Biochemist: The target is a MerR family transcriptional regulator from Rhodococcus, possibly just one domain of it, and the binder is a nanobody.

Target sequence: MRVHHRVHPSAVCRIGQALRFYEQHGLINPARTSGGTRRYSDDDLLRLRRIAELIADGVNLTGIARVLDLEHLNMELASDNARLVEANSRLESDNARLRTD

Starting nanobody: QVQLQESGGGLVQAGGSLRLSCAASGSTSGIALTDWDRQAPGKQRELVATILKSGQELYADSVKGRFTISRDNAKNTVYLQMNSLKPEDTAVYYCNAFVRDSRGDFDDYWGQGTQVTVSS

The predicted pose of the binder on its target:
């Protein structure tokens, strides 16, 4: 197979056949309108685009779920680390003031 | 159904600029986001920039500060302004539209690509 894009080289790539699978397995969780229609946020759309990229790279659906979970955890850990660095900086400043009595 | 036509590629010297255009036609109201991707010979495809229907813009780290994605809704056209071009930017640039159909499913449409060559 000659792969020259993240999707099939000459055809429309449809991920709709897997959309219900993704929702059922918690990979996406779109909101609903009052009429029951799915509404996708920007984050949902970016997640769906990321799923399409992983499919093009040859990752199966189970692997996609694991990659998405790991990427989410990595972002949460990076955010937590940033908050802890800031908190430590404040405590260091507070301790310096207390040491001067 | 959505058709995409890229244009604006060509040969340019390092440090130069180009503006790529991606004109969309057909059932364009369902376009949720538009990407620019690129592929250099012998390399894997890489995402360059994204613009969402909301107007949110995203960029690959390698092009931040040099490339700008924008959209003209009246012309159904997405642009990629490429400034401070480098030889490593040489690639075929592809436009992609991620489109929601009437059933609520998503389809992915690609243009044919436009060659950008940056000489040193």
């Amino acid at each position: 197979m000659r792969v020259h894009h993240r999707v099939h080289p000459s055809a429309v790539c449809r991920i709709g056949q897997a959309l219900r699978f993704y929702e059922q397995h918690g990979l996406i969780n779109p909101a609903r309108t009052s009429g029951g229609t799915r509404r996708y946020s920007d984050d949902d759309l970016l997640r769906l685009r990321r799923i399409a990229e992983l499919i093009a790279d040859g990752v199966n659906l189970t692997g996609i779920a694991r990659v998405l979970d790991l990427e989410h955890l990595n972002m949460e850990l990076a955010s937590d680390n940033a908050r802890l660095v800031e908190a430590n900086s404040r405590l260091e400043s507070d301790n310096a003031r207390l040491r001067t009595d | 159904q959505v058709q995409l036509q890229e244009s604006g590629g060509g040969l340019v010297q390092a440090g130069g600029s180009l503006r790529l255009s991606c004109a969309a036609s057909g059932s364009t109201s369902g376009i949720a986001l538009t990407d620019w991707d690129r592929q250099a010979p012998g390399k894997q495809r890489e995402l360059v920039a994204t613009i969402l229907k909301s107007g949110q813009e995203l960029y690959a780290d390698s092009v931040k500060g040099r490339f700008t994605i924008s959209r003209d809704n009246a012309k159904n056209t997405v642009y990629l302004q490429m400034n401070s071009l480098k030889p490593e930017d040489t690639a075929v640039y592809y436009c992609n539209a991620f489109v929601r159909d009437s059933r609520g499913d998503f389809d992915d449409y690609w243009g044919q690509g436009t060659q950008v060559t940056v000489s040193s």

What does the site look like?

Structural biologist: The target presents a helix on which Leu45, Leu46 and Leu48 lie between charged Asp42 and Arg49, with Tyr40 and a strand from Val12 to Arg14 nearby. The nanobody's CDR1 and CDR2 meet the helix, while CDR3 reaches from helix to strand. Numbering is sequential along each chain, with no antibody scheme. All the structures and binding effects here are computed, and none has been checked by experiment.

Biochemist: How does L33S/L58M/D101S, with an edit in each CDR, compare with the start?

Structural biologist: It is a much poorer predicted binder. Originally Leu33 rests on target Leu45 and Arg49, Leu58 covers target Leu46, and Asp101 has no lasting partner. The mutant cannot be placed reliably. A small polar serine may leave the helix's hydrophobic face uncovered, but the three effects can't be separated.

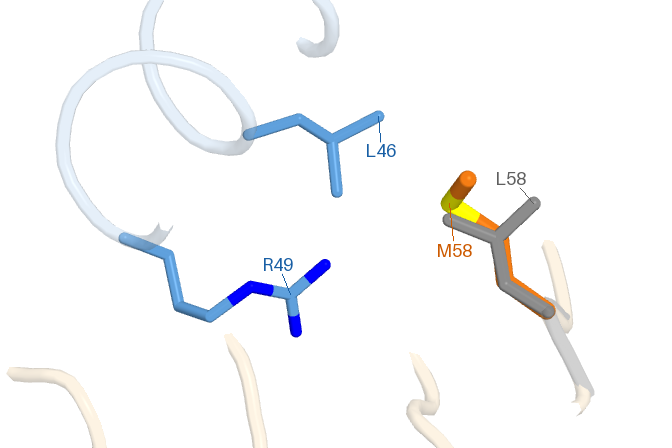
L58M near target Leu46 and Arg49, overlaid on the earlier pose, with the old side chain gray, the new one orange and target residues blue. Here and below, any dashes link polar atoms that lie close in one sampled model; a bond that most other predictions lack is treated as absent in the text.

Biochemist: What about R103T in CDR3?

Structural biologist: Predicted binding is essentially unchanged. The pose moves, but neither arginine nor threonine holds a steady contact with the target, which may explain the tolerance. The starting design remains the current lead.

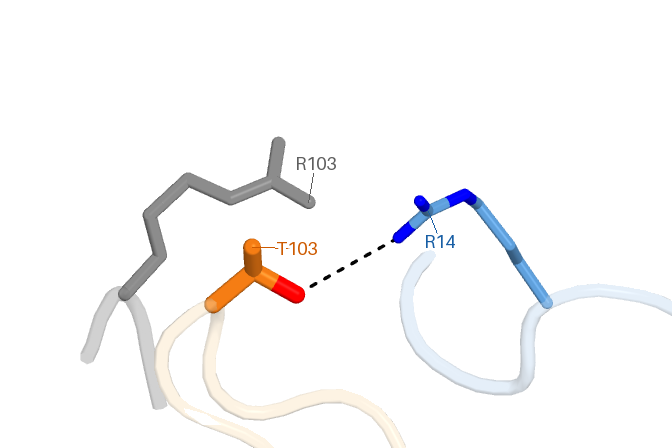
R103T shown with target Arg14.

Biochemist: And L52F/S54Y/D105Y, which adds aromatic rings to CDR2 and CDR3?

Structural biologist: That makes a far poorer predicted binder. In the current lead, Leu52 fits against target Asp42, Leu45 and Leu46, Ser54 hydrogen-bonds to Asp42, and Asp105 lies on target Gly16. No dependable pose emerges with the rings, perhaps because one or more is too bulky.

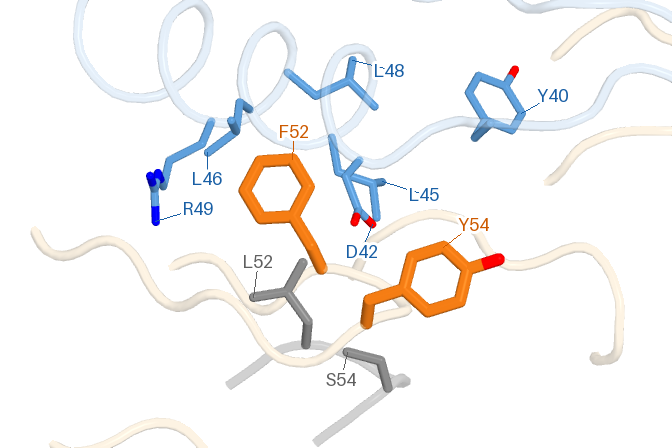
L52F and S54Y with target Tyr40, Asp42, Leu45, Leu46, Leu48 and Arg49.

Biochemist: What does F106Y/D107S do in CDR3?

Structural biologist: The result is a poorer predicted binder. Phe106 nestles among target Tyr40, Leu45 and Leu48, and Asp107 touches target Val12. The mutant's placement is uncertain. Burying tyrosine's hydroxyl in those nonpolar surroundings could be costly, though the serine may also contribute.

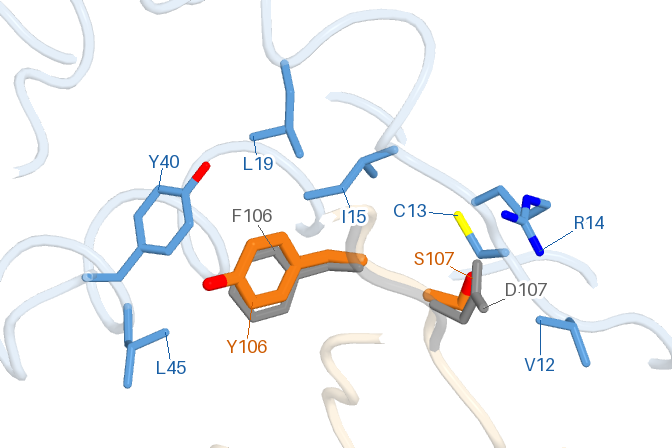
F106Y and D107S on the earlier pose, near target Val12, Ile15, Tyr40 and Leu45.

Biochemist: D35N/D105A removes a negative charge from both CDR1 and CDR3. How does it fare?

Structural biologist: It is a poorer predicted binder than the current lead. Asp35 forms a salt bridge with target Arg49, which neutral asparagine cannot reproduce, and Asp105 sits against target Gly16. Losing the bridge is a plausible cause, but alanine arrives too, and there is no trustworthy pose to consult.

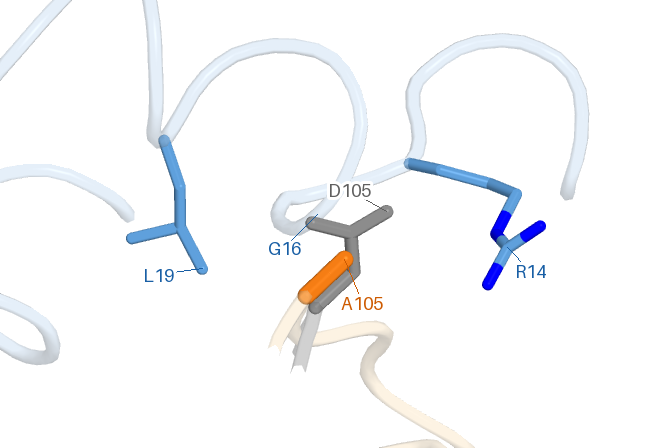
D105A with target Arg14, Gly16 and Leu19.

Biochemist: What happens with F106H/D108E in CDR3?

Structural biologist: This mutant is a poorer predicted binder, with no well-defined pose. Histidine is smaller and more polar than Phe106, so it may suit target Tyr40, Leu45 and Leu48 less well. Asp108 has no steady contact to lose, although a longer acid could matter too.

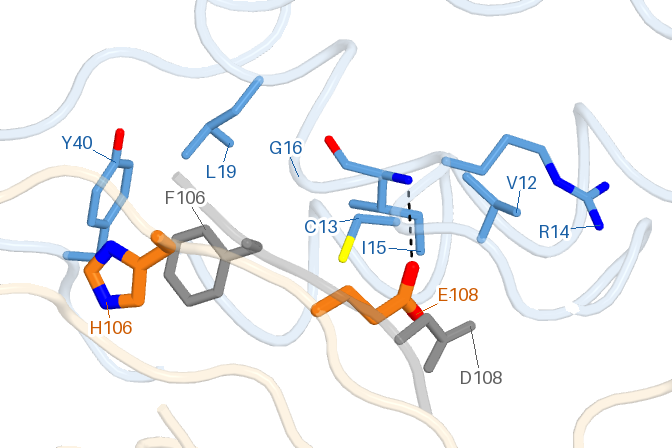
F106H and D108E with target Val12 through Gly16, Leu19 and Tyr40.

Biochemist: And S54R alone, in CDR2?

Structural biologist: It gives a poorer predicted binder. Ser54 hydrogen-bonds to target Asp42, and while arginine could in principle pair with that acid, the mutant finds no convincing pose. Complementary charge probably doesn't help when the side chain is too long for the spot.

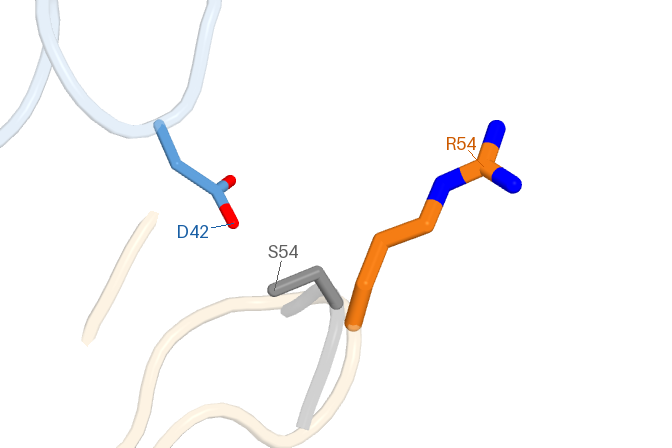
S54R beside target Asp42, overlaid on the earlier pose.

Biochemist: What about Y109I, at the end of CDR3?

Structural biologist: Here we get a poorer predicted binder, and its position on the target is unclear. Tyr109 has no steady contact in the current lead, so the contacts don't explain this result.

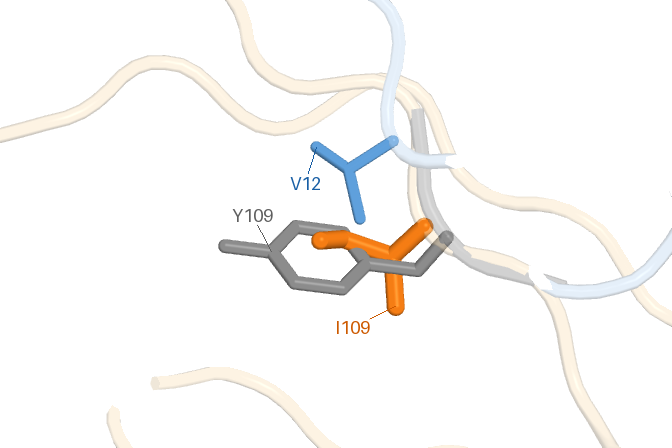
Y109I shown with target Val12.

Biochemist: How about the pair S54R/Y109L?

Structural biologist: That is also a poorer predicted binder, without a reliable pose. It replaces the serine that bonds to target Asp42, along with a tyrosine that has no regular partner. Leucine at 109 evidently doesn't make up for arginine at 54.

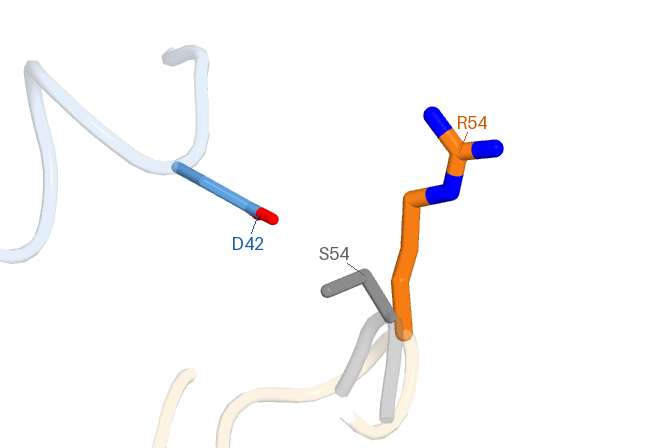
S54R from this pair, placed on the earlier pose near target Asp42.

Biochemist: What does F106T do by itself?

Structural biologist: It makes the nanobody a poorer predicted binder. The ring that lies against target Tyr40, Leu45 and Leu48 becomes a short polar branch, and the pose becomes uncertain. This isolates position 106 and, consistent with the tyrosine and histidine mutants, suggests a need for a large, fully nonpolar side chain.

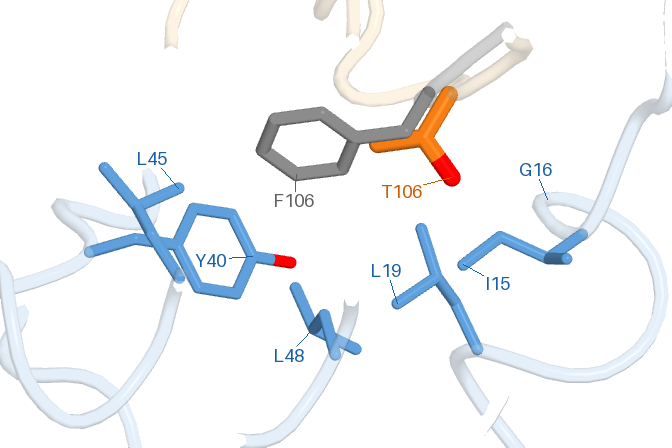
F106T on the earlier pose, with target Ile15, Gly16, Leu19, Tyr40, Leu45 and Leu48.

Biochemist: And D107Y/Y109I, both in CDR3?

Structural biologist: This one is a better predicted binder and becomes the current lead. Tyr107 lies on target Val12 as the aspartate did, but a ring presumably suits that nonpolar neighbor better. Ile109 has no steady contact. The pose shifts, and binder Asp35 now packs against target Arg49. Since Y109I alone fares worse, Tyr107 appears to make the difference, at least alongside Ile109.

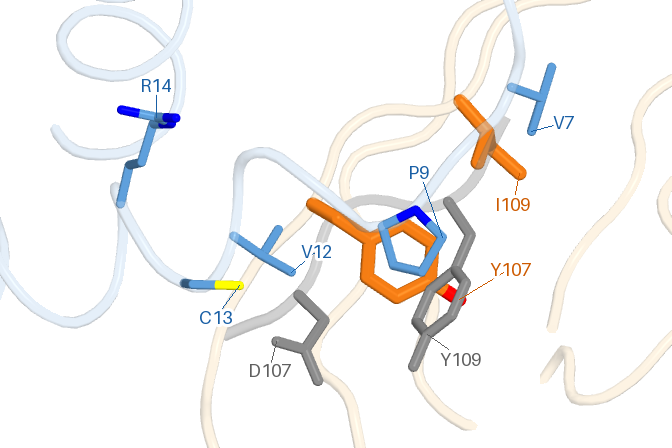
D107Y and Y109I with target Val7, Pro9, Val12, Cys13 and Arg14.

Biochemist: From there, what does L58G/R100N/Y107M do to CDR2 and CDR3?

Structural biologist: It yields a poorer predicted binder. Gly58 loses leucine's contact with target Leu46. Arg100 hydrogen-bonds to the backbone of target Arg38 and leans on Tyr40, whereas the shorter Asn100 only grazes Tyr40. Met107 meets target Arg14 instead of Val12. In the shifted pose, binder Asp105 touches target Gly16, but binder Leu52 leaves target Leu45 and binder Arg103 nears the like-charged Arg14. Several losses probably add up.

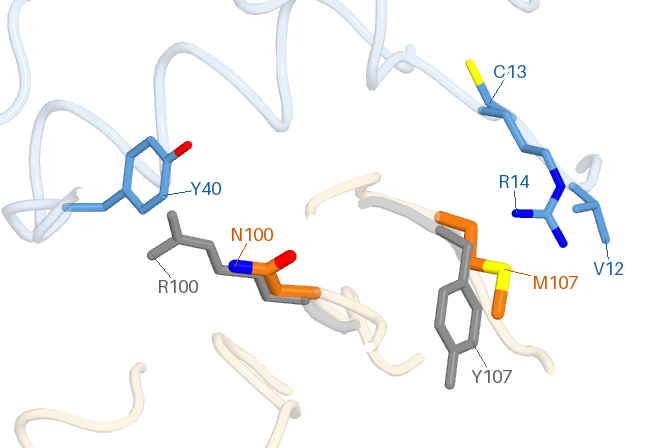
Y107M and R100N with target Val12, Cys13, Arg14 and Tyr40, the old binder overlaid on the new pose.

Biochemist: What about L33I in CDR1?

Structural biologist: The mutant is a better predicted binder and takes over as the current lead. Ile33 keeps leucine's contacts with target Leu45 and Arg49 and adds Leu46, so its branching may fit the helix more closely. Elsewhere, binder Asn96 gains a hydrogen bond to target Arg6, although Leu52 slips off target Leu45 and Arg103 approaches target Arg14.

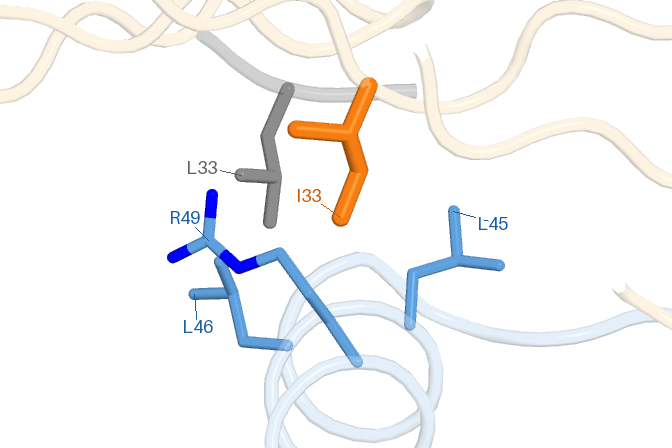
L33I with target Leu45, Leu46 and Arg49.

Biochemist: How does F98R in CDR3 fare?

Structural biologist: It is a far poorer predicted binder, with no credible pose. In the current lead, Phe98 lies against target Leu48, Arg49 and Ala52. Arginine would bring a positive charge into a largely nonpolar patch beside another arginine, which is probably unfavorable on both grounds.

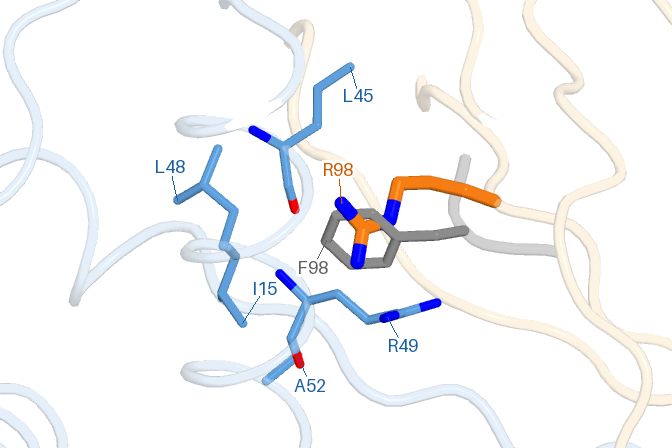
F98R on the earlier pose, among target Ile15, Leu45, Leu48, Arg49 and Ala52.

Biochemist: And D108Y, farther along that loop?

Structural biologist: That produces a better predicted binder, now the current lead. Asp108 by this stage hydrogen-bonds to the backbone of target Cys13. Tyr108 bonds there backbone to backbone and also packs against target Arg49 and Glu53, so it probably helps by engaging strand and helix together. Binder Phe98 gains target Ile15, and Ile109 gains Val12. In exchange, binder Asn96 and Trp110 lose target Arg6, and Asp35 sits near the like-charged target Glu53.

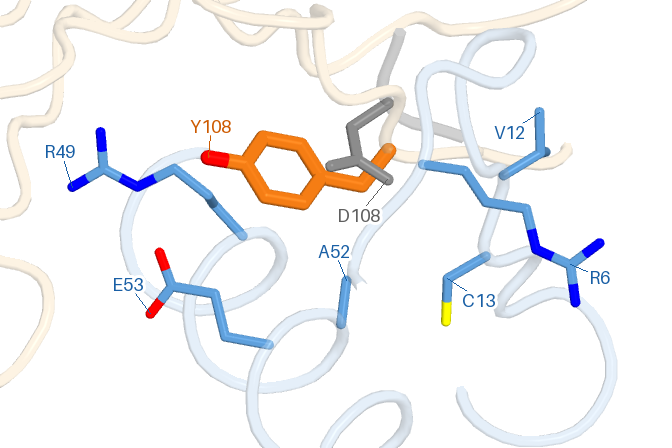
D108Y with target Arg6, Val12, Cys13, Arg49, Ala52 and Glu53.

Biochemist: What comes of I33L/D101I, which restores the CDR1 leucine and alters CDR3?

Structural biologist: It is a comparable predicted binder, so the current lead stays. Leu33 gives up target Leu46, but binder Leu52 regains target Leu45. Ile101 merely brushes target Arg14, where Asp101 has a salt bridge, but binder Asp105 takes over that bridge and bonds to the backbone of target Gly16. Neighbors seem to compensate, so Ile33's advantage may depend on context.

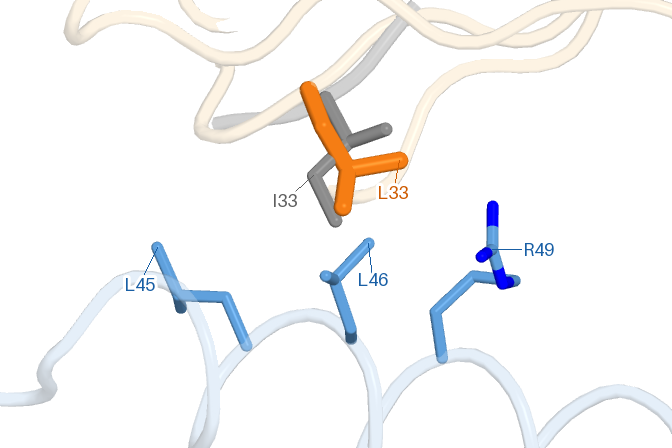
I33L with target Leu45, Leu46 and Arg49.

Biochemist: What about L52E in CDR2?

Structural biologist: A much poorer predicted binder results. Leu52 sits against target Asp42 and Leu46, where glutamate would face a like charge and a hydrophobic side chain. That mismatch may be why the nanobody adopts a different pose, with Glu52 hydrogen-bonding to target Tyr22 and resting against it and Ile55.

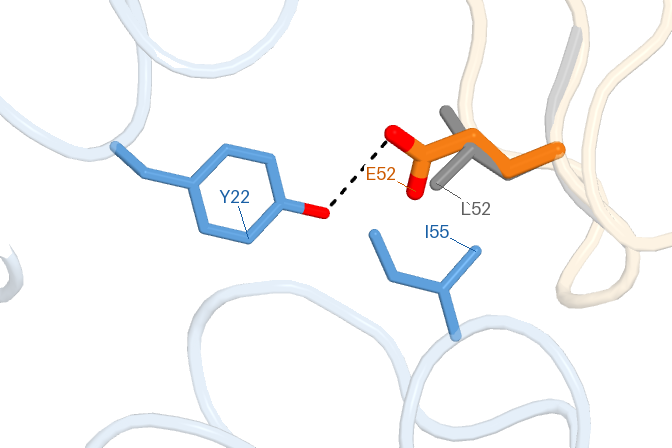
L52E with target Tyr22 and Ile55, the old binder overlaid on the new pose.

Biochemist: And A32V/T50I/F98L, spread over the three CDRs?

Structural biologist: It is a better predicted binder, and all three edits are kept. Val32 meets target Leu45 with more bulk than alanine. Ile50 trades threonine's hydrogen bond to target Arg49 for packing on Leu46 and Arg49. Leu98 touches target Leu45 in place of phenylalanine's Ile15, Leu48 and Arg49. Binder Tyr108 gains target Ala52, and the acid near target Glu53 is now binder Asp37 rather than Asp35. Better nonpolar coverage of the helix is a likely reason, though no edit can be credited alone.

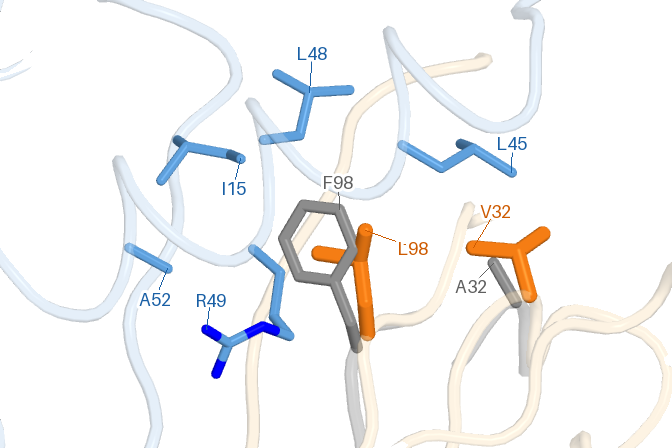
F98L and A32V with target Ile15, Leu45, Leu48, Arg49 and Ala52.

Biochemist: Which design is best overall?

Structural biologist: That last mutant, which carries A32V/L33I/T50I/F98L/D107Y/D108Y/Y109I. It is a far better predicted binder than the start, and its interface is modeled with confidence.

Final nanobody: QVQLQESGGGLVQAGGSLRLSCAASGSTSGIVITDWDRQAPGKQRELVAIILKSGQELYADSVKGRFTISRDNAKNTVYLQMNSLKPEDTAVYYCNALVRDSRGDFYYIWGQGTQVTVSS

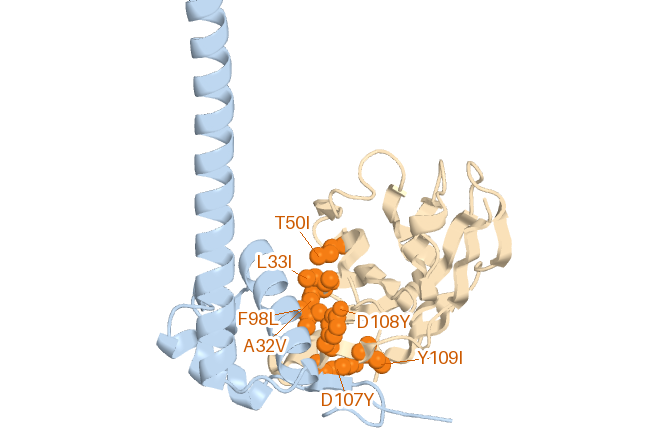
The whole final complex, with the target pale blue, the binder pale orange and side chains that differ from the start as orange spheres.

Biochemist: So what does this target want from a binder?

Structural biologist: The predictions favor nonpolar side chains at binder positions 32, 33, 50, 52, 58 and 98, covering target Leu45, Leu46 and the stem of Arg49. Phe106 appears central, finally touching target Ile15, Leu19, Tyr40, Leu45 and Leu48. Tyrosines suit 107, over target Val12 and Arg14, and 108, against Arg49 and Ala52. The backbones of binder Phe106, Tyr108 and Trp110 hydrogen-bond to those of target Ile15, Cys13 and Ala11.

Among polar partners, the favored design keeps Asp35 for target Arg49, a small Ser54 for Asp42, Arg100 for the Arg38 backbone and an acid within reach of Arg14. The predictions argue against glutamate at 52, arginine at 54 or 98, and smaller or more polar residues at 106. Above all, they favor keeping charge off the helix's hydrophobic face, even where a charged partner lies nearby.